# Designing a minibinder against ribosomal protein S27

The target is ribosomal protein S27 from Methylobacteriaceae, possibly just one domain of it. Its site combines a largely nonpolar helical surface with a neighboring strand that offers backbone hydrogen bonds.

Target sequence: MSGILVVALVCLSSVPAQDCTRDTAQDVMTAPAHSPQECLLLGPSIAAGSGRGTEPGTYVKTVCERRR

Starting binder, 88 residues: GEEEIEKYLRIFIRIVSKMKKKALKTWIKILGNNYGDELRDLVEEVRKNSKKSKKGKLFIKLLELLLSGDEDKLDELRDLAREIAKEQ

Backbone model:
């Protein structure tokens, strides 16, 4: 059935959270999730696994997308 | 609710168990620096329900370790996660 996609966005700190999107992010990483509750923890874990998200002047925003 | 707390706990355990030490250090920093408010909200929700669940009390300990942002607490975090997994 339709899955859930966790999208981890790495944005510049100068970009407000509401403006941090796939179009404005410095980096976009995705992974499937089993539930919406997973998104809070999985998003940061994706960034951590890639070595992204701790650079000064950036932050990580997680978006939970329902696919298909 | 209690069901939601148990889902977060299972997810947390899965993530901590799969990550290498270096990635786990980075994960803790990202959560503490970027999601501190969300984690504090979750702690308060779990506290409201802690009387009902041993797992809730253990989850609060896990979340408090995460909120500390202290990379030196990695072994304690992993040990606590392993203890909670045994309760399953």

At the start, binder helix 1 lies against target Q37, E38, L41 and L42, while helix 2 covers the target around P44 and A48 and reaches the strand at V60 and T62. All structures and binding effects here are computed, and none has been tested by experiment.

Each trial makes one or more replacements in the best binder so far, called the reference, and is compared with it.

## The two binding helices

Trial 1. Does the binder bind the target better with E to A at position 4, Y to D at position 8, I to N at position 15 and L to F at position 31?

Prediction: No, worse. In the reference, binder E4 and Y8 touch target Q37, I15 meets target L41 and L42, and L31 meets target P44. The variant has no reliable modeled placement. Polar side chains at 8 and 15 may weaken the nonpolar face, but no replacement is tested alone.

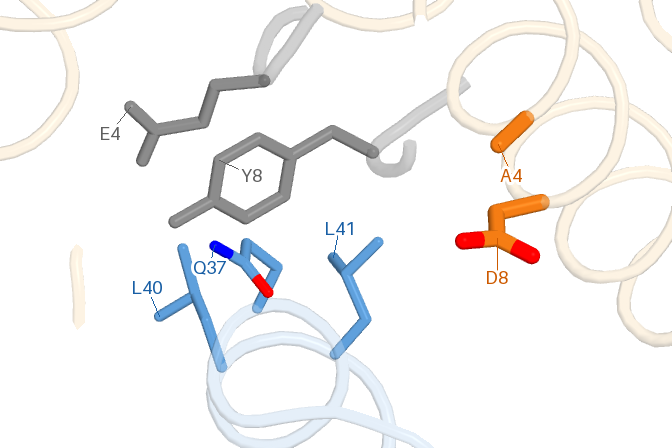
Y to D at position 8 and E to A at position 4, overlaid on the reference pose near target Q37, L40 and L41, with old side chains gray, new ones orange and target residues blue. Only one of the repeated predictions is pictured each time, with dashes for its possible hydrogen bonds; some don't hold up in repeat predictions, and the text doesn't count them.

Trial 2. Would I to Q at position 30 help or hurt the interaction with the target?

Prediction: Hurt. Binder I30, on helix 2, nestles among target P44, A47, A48, G53, T54 and V60. With glutamine, the binding arrangement becomes uncertain, suggesting that this version of the binder relies on nonpolar packing here.

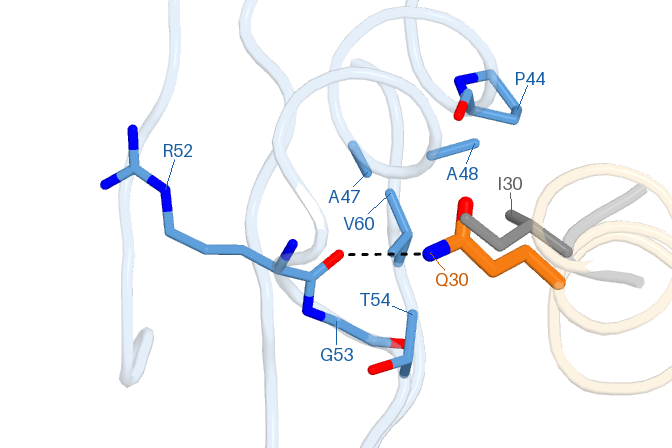
I to Q at position 30, near target P44, A47, A48 and V60.

Trial 3. Evaluate Y to F at position 8, I to L at position 15, T to A at position 26 and N to Q at position 34: better binder, worse binder, or equivalent?

Prediction: Better binder. Binder F8 reaches target L41 as well as Q37, L15 keeps target L41 but leaves L42, and A26 stays against target A48. The longer Q34 shifts from target Y59 to V60 and hydrogen bonds to its backbone. The gains plausibly outweigh the losses, which include binder Y35's bond to target T62. All four replacements enter the reference.

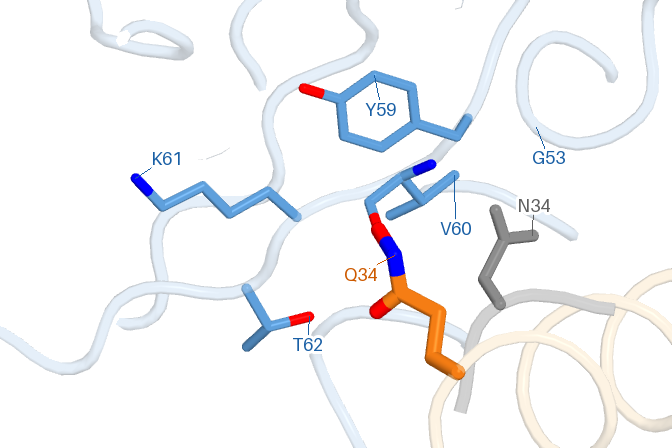
N to Q at position 34, near target Y59, V60 and T62.

Trial 4. Does this updated binder bind the target better with I to Q at position 30?

Prediction: No, far worse. Binder I30 still fills the patch around target P44, A47 and V60, and glutamine again leaves no dependable pose. This reference also appears to need isoleucine's packing.

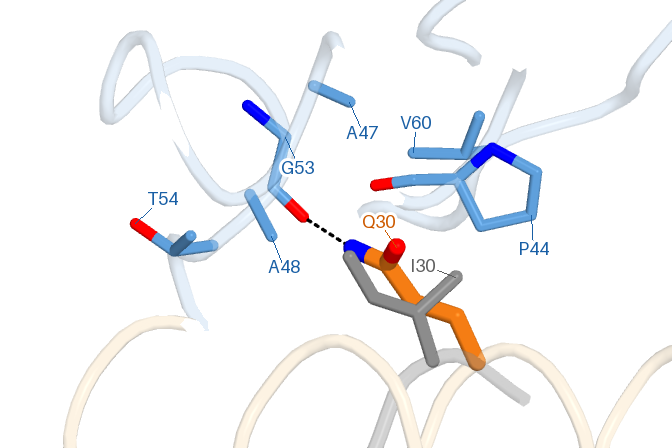
I to Q at position 30, beside target P44, A47, T54 and V60.

Trial 5. Would F to K at position 12 help or hurt the interaction?

Prediction: Hurt, badly. Binder F12, on helix 1, rests on target L41, whereas the lysine variant cannot be placed with confidence. A charged side chain is probably a poor cover for leucine, because burying a charge means stripping away its water.

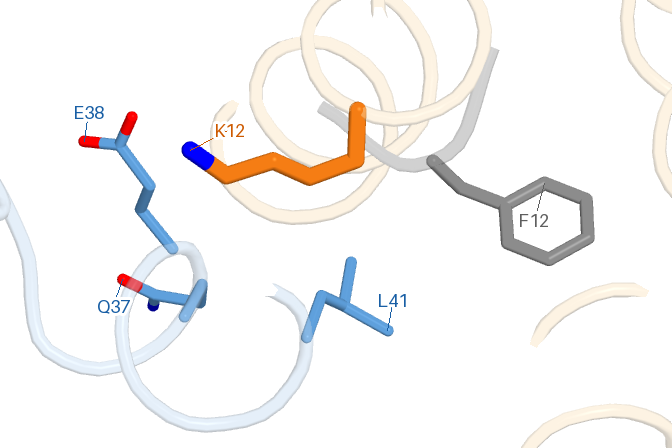
F to K at position 12, overlaid on the reference pose near target Q37, E38 and L41.

## Helix 2 and the surface around target S45

Trial 6. Evaluate A to R at position 23: better binder, worse binder, or equivalent?

Prediction: Better binder. Binder A23 only grazes target A48 and G49. Arginine packs against both and hydrogen bonds to the side chain and backbone of target S45, while binder K29 gains contact with target T54. Arginine's long stem and hydrogen-donating tip likely bridge a gap that alanine cannot. R23 is carried forward.

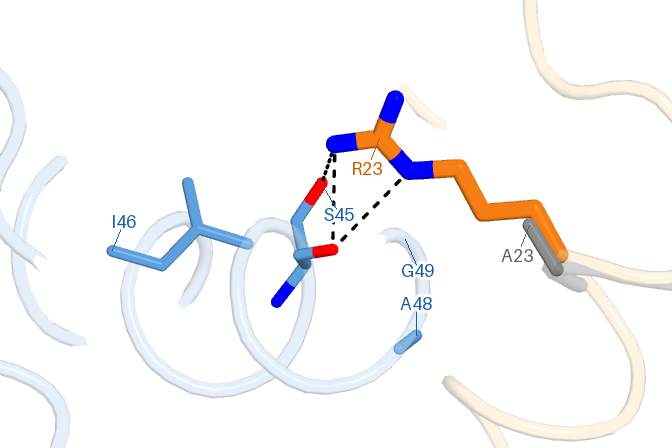
A to R at position 23, near target S45, A48 and G49.

Trial 7. Does the binder bind better with I to H at position 11, R to S at position 23, I to T at position 30 and Y to I at position 35?

Prediction: No, far worse. The binder adopts a different pose. Its H11 only skims target L41 and S45, where I11 packed against Q37, E38 and L41. Binder S23 and T30 bond to the backbone of target V60 and T62, respectively, and I35 touches target P36 and L40. These contacts apparently cannot make up for the original ones.

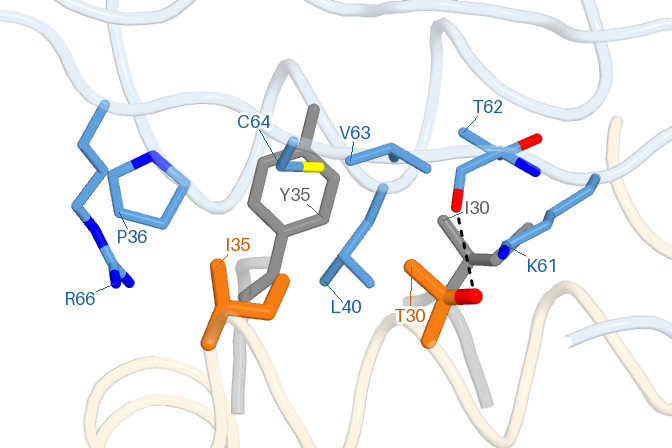
I to T at position 30 and Y to I at position 35, with the old binder overlaid on the new pose near target P36, L40, T62 and V63.

Trial 8. Would E to M at position 4, M to Q at position 19, R to A at position 23 and L to Q at position 31 help or hurt?

Prediction: Hurt, badly. No trustworthy pose emerges. Binder E4 and M19 hardly engage the target, so likelier causes are the loss of R23's bonds to target S45 and a polar amide replacing the leucine against target P44.

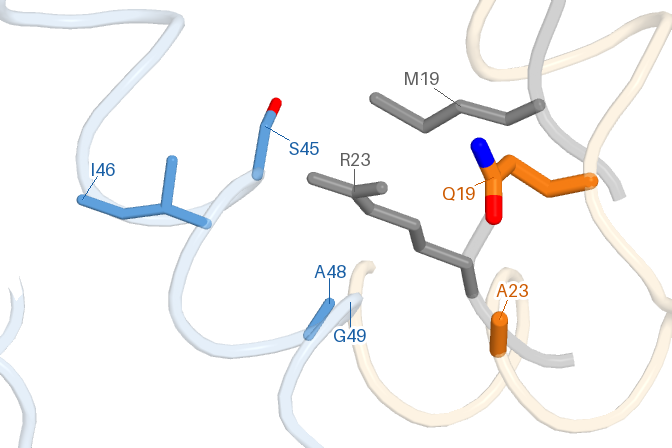
R to A at position 23 and M to Q at position 19, near target S45, A48 and G49.

Trial 9. Evaluate K to E at position 7, I to Q at position 30 and Y to I at position 35: better binder, worse binder, or equivalent?

Prediction: Worse binder. Binder E7 gains a hydrogen bond to target S35, but Q30 retains only P44 and A47 of its target patch. Binder positions 35 and 34 lose their bonds to the backbone of target L40 and V60. The losses along helix 2 probably dominate.

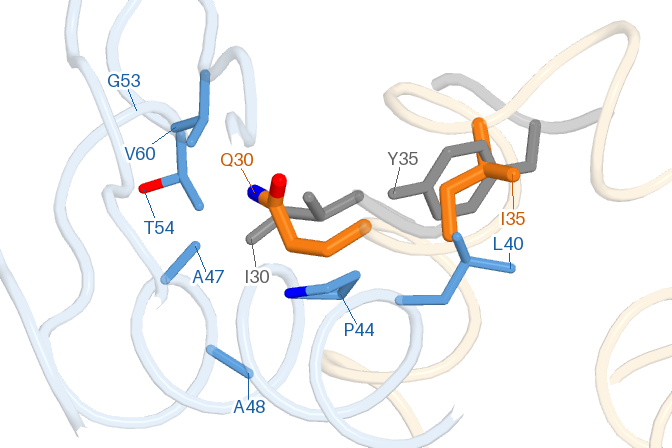
I to Q at position 30 and Y to I at position 35, near target L40, P44, A47 and V60.

Trial 10. Does the binder bind better with W to F at position 27?

Prediction: Yes, better. Binder F27 keeps target P44 and S45 but gives up tryptophan's packing and backbone hydrogen bond with target L41, which binder L31 now touches. The smaller ring may let the helix settle more comfortably, a fit worth more than the lost bond. F27 joins the reference.

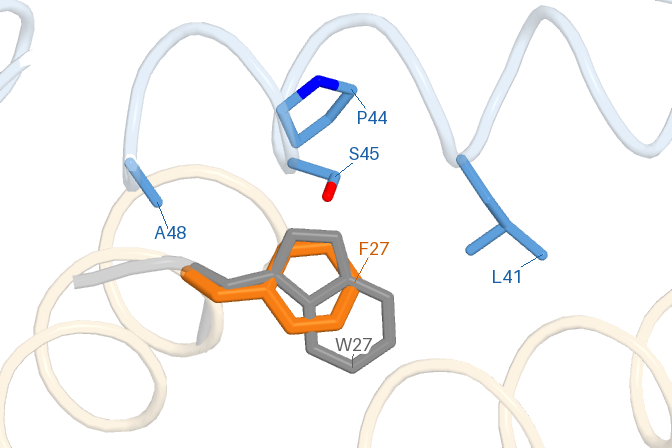
W to F at position 27, near target L41, P44 and S45.

## Target Q37 and the interface rim

Trial 11. Would F to E at position 8 help or hurt the interaction?

Prediction: Hurt. Binder E8 keeps target Q37 but loses L41, and binder K7 also comes away from Q37. The ring seems to supply nonpolar cover for L41 that glutamate cannot.

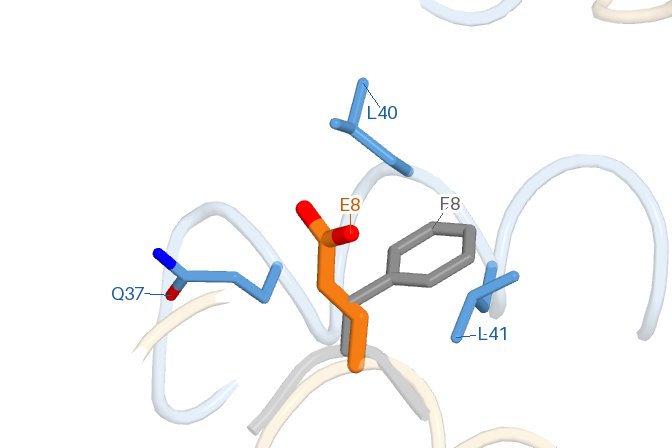
F to E at position 8, near target Q37, L40 and L41.

Trial 12. Evaluate E to R at position 4, K to M at position 7 and R to A at position 23: better binder, worse binder, or equivalent?

Prediction: Worse binder. Binder positions 4 and 7 meet target Q37 much as before. Alanine at 23 loses the bonds to target S45 and scarcely reaches A48, making it the likeliest cause, in line with trial 6.

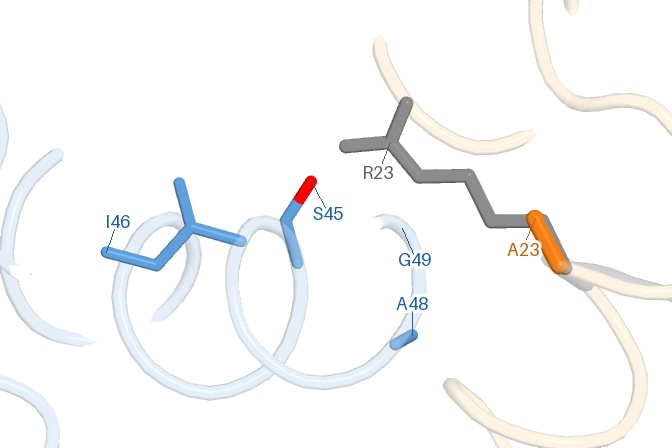
R to A at position 23, near target S45, A48 and G49.

Trial 13. Does the binder bind better with K to E at position 7?

Prediction: No, about the same. Either side chain leans on target Q37. That partner is uncharged, which may explain why reversing the charge matters little. The reference keeps K7.

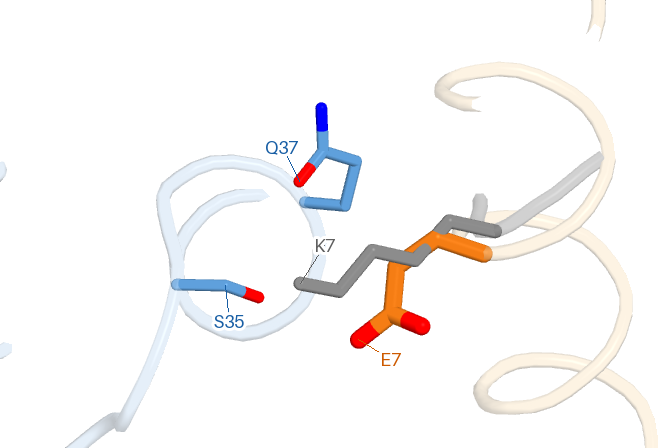
K to E at position 7, near target S35 and Q37.

Trial 14. Would N to R at position 33 help or hurt?

Prediction: Neither, really. Binder N33, on helix 2, brushes target Y59, and arginine merely brushes target T58 instead. The position appears peripheral, and N33 stays.

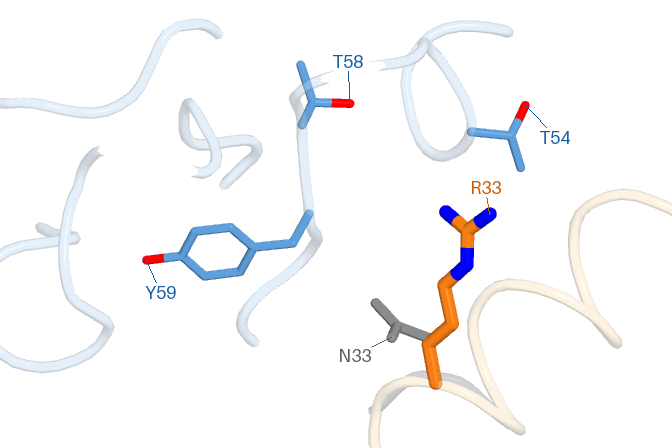
N to R at position 33, near target T54, T58 and Y59.

## The target's L41 patch and neighboring strand

Trial 15. Evaluate K to L at position 7, F to L at position 12 and Y to D at position 35: better binder, worse binder, or equivalent?

Prediction: Worse binder. The leucines preserve contact with target Q37 and L41. Binder Y35 lies against target L40 and bonds to its backbone, but aspartate finds no lasting partner. Binder Q34 also loses its bonds to the backbone of target V60 and T62. The short, charged D35 plausibly loosens this part of helix 2.

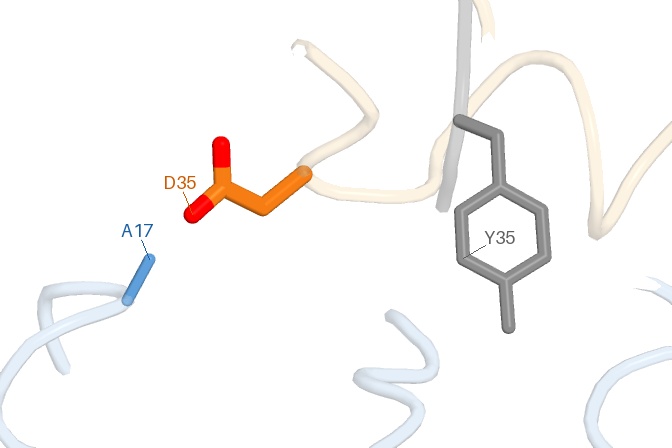
Y to D at position 35, with the old binder overlaid on the new pose and target A17 shown.

Trial 16. Does the binder bind better with K to S at position 7, F to Y at position 8 and R to H at position 23?

Prediction: No, worse. Binder S7 scarcely reaches target Q37, and Y8 trades target L41 for L40. Binder F12 and L31 lose L41 too, while H23 touches target G49 without bonding to S45. Both the reduced cover of L41 and the missing bonds may contribute.

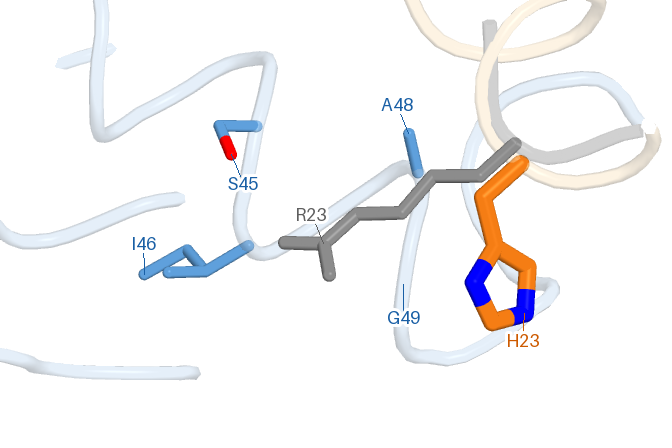
R to H at position 23, near target S45, A48 and G49.

Trial 17. Would F to L at position 12, I to Q at position 30 and G to K at position 32 help or hurt?

Prediction: Help. Binder L12 keeps target L41, Q30 covers a reduced patch of target P44, A47 and V60, and position 32 has no stable target contact before or after. Binder Y35 gains target P44, and Q34 exchanges its bond to target V60 for packing.

These contacts do not readily explain the gain, given Q30's earlier results. Lysine favors helices more than glycine does and may steady helix 2, or the binder's F27 may change what fits at 30, but neither idea is tested separately. All three replacements enter the reference.

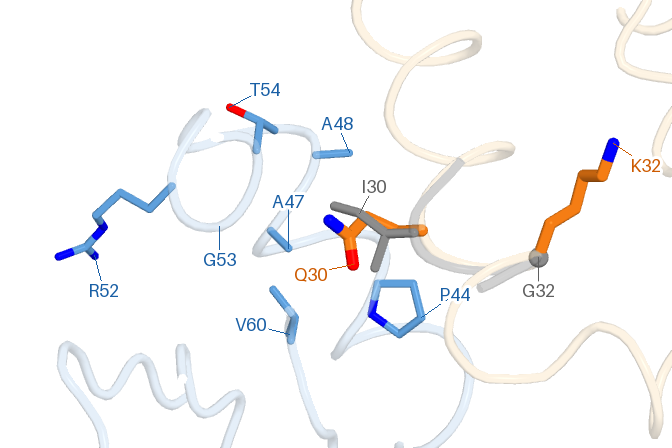
I to Q at position 30 and G to K at position 32, with target P44, A47, A48 and V60.

Trial 18. Evaluate E to R at position 4, L to Y at position 12, R to A at position 23 and Q to N at position 34: better binder, worse binder, or equivalent?

Prediction: Much worse binder. Its placement is unresolved. Alanine removes the side chain that bonds to target S45, tyrosine adds bulk and a hydroxyl near target L41, and asparagine may be too short to reproduce binder Q34's bonds to target T62. Their separate effects are unknown.

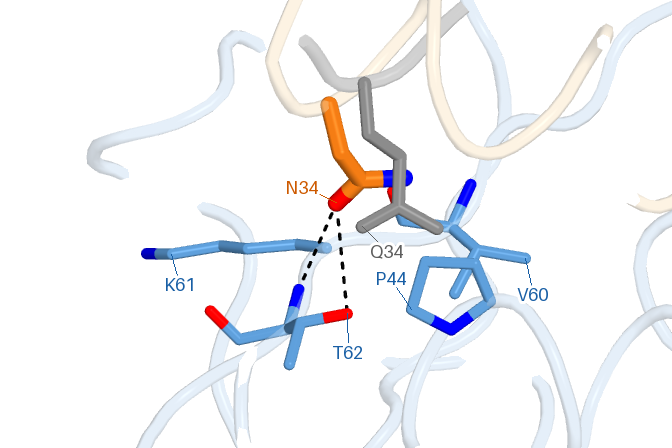
Q to N at position 34, near target V60, K61 and T62.

Trial 19. Does the binder bind better with I to R at position 11?

Prediction: No, worse. Binder I11 sits against target Q37, E38 and L41. Arginine loses Q37, keeps the others and forms a salt bridge with E38. That charge pair may not repay the cost of replacing a compact nonpolar side chain beside L41, and I11 stays.

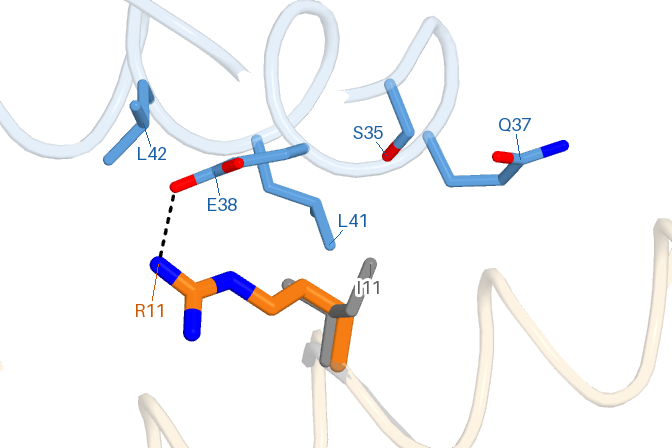
I to R at position 11, near target Q37, E38 and L41.

## The whole interface

The best design comes from trial 17 and also carries the replacements from trials 3, 6 and 10. It is predicted to bind far better than the start, with a confidently modeled interface.

Final binder: GEEEIEKFLRILIRLVSKMKKKRLKAFIKQLKNQYGDELRDLVEEVRKNSKKSKKGKLFIKLLELLLSGDEDKLDELRDLAREIAKEQ

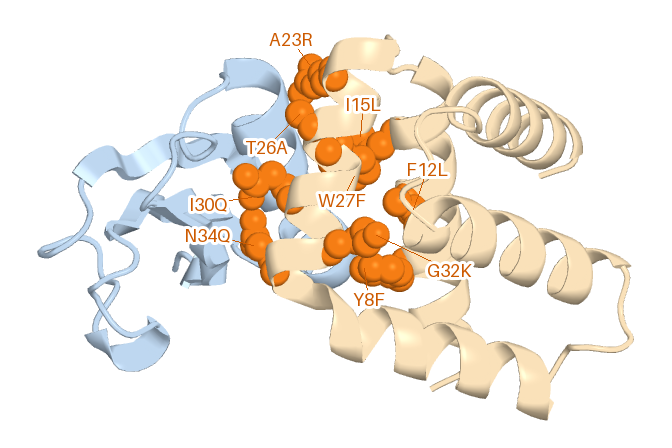
The final complex, with the target pale blue, the binder pale orange and side chains that differ from the start as orange spheres.

On helix 1, the predictions favor nonpolar cover for target L41, supplied by binder F8, I11, L12 and L15. On helix 2, they favor phenylalanine over tryptophan at 27, with L31 alongside it on target P44 and a small A26 against target A48. Long hydrogen-bonding side chains flank this core: binder R23 reaches target S45, Q34 reaches target T62, and Y35 reaches the backbone of target L40.

Position 30 depends on context: isoleucine is preferred in earlier designs, and glutamine comes out ahead only in the binder that also carries L12, F27 and K32. Positions 7 and 33 tolerate the single replacements tried. The predictions argue against charge at 8, 11 or 12, against shortening R23 and, on evidence from combined replacements only, against shortening Q34 or Y35.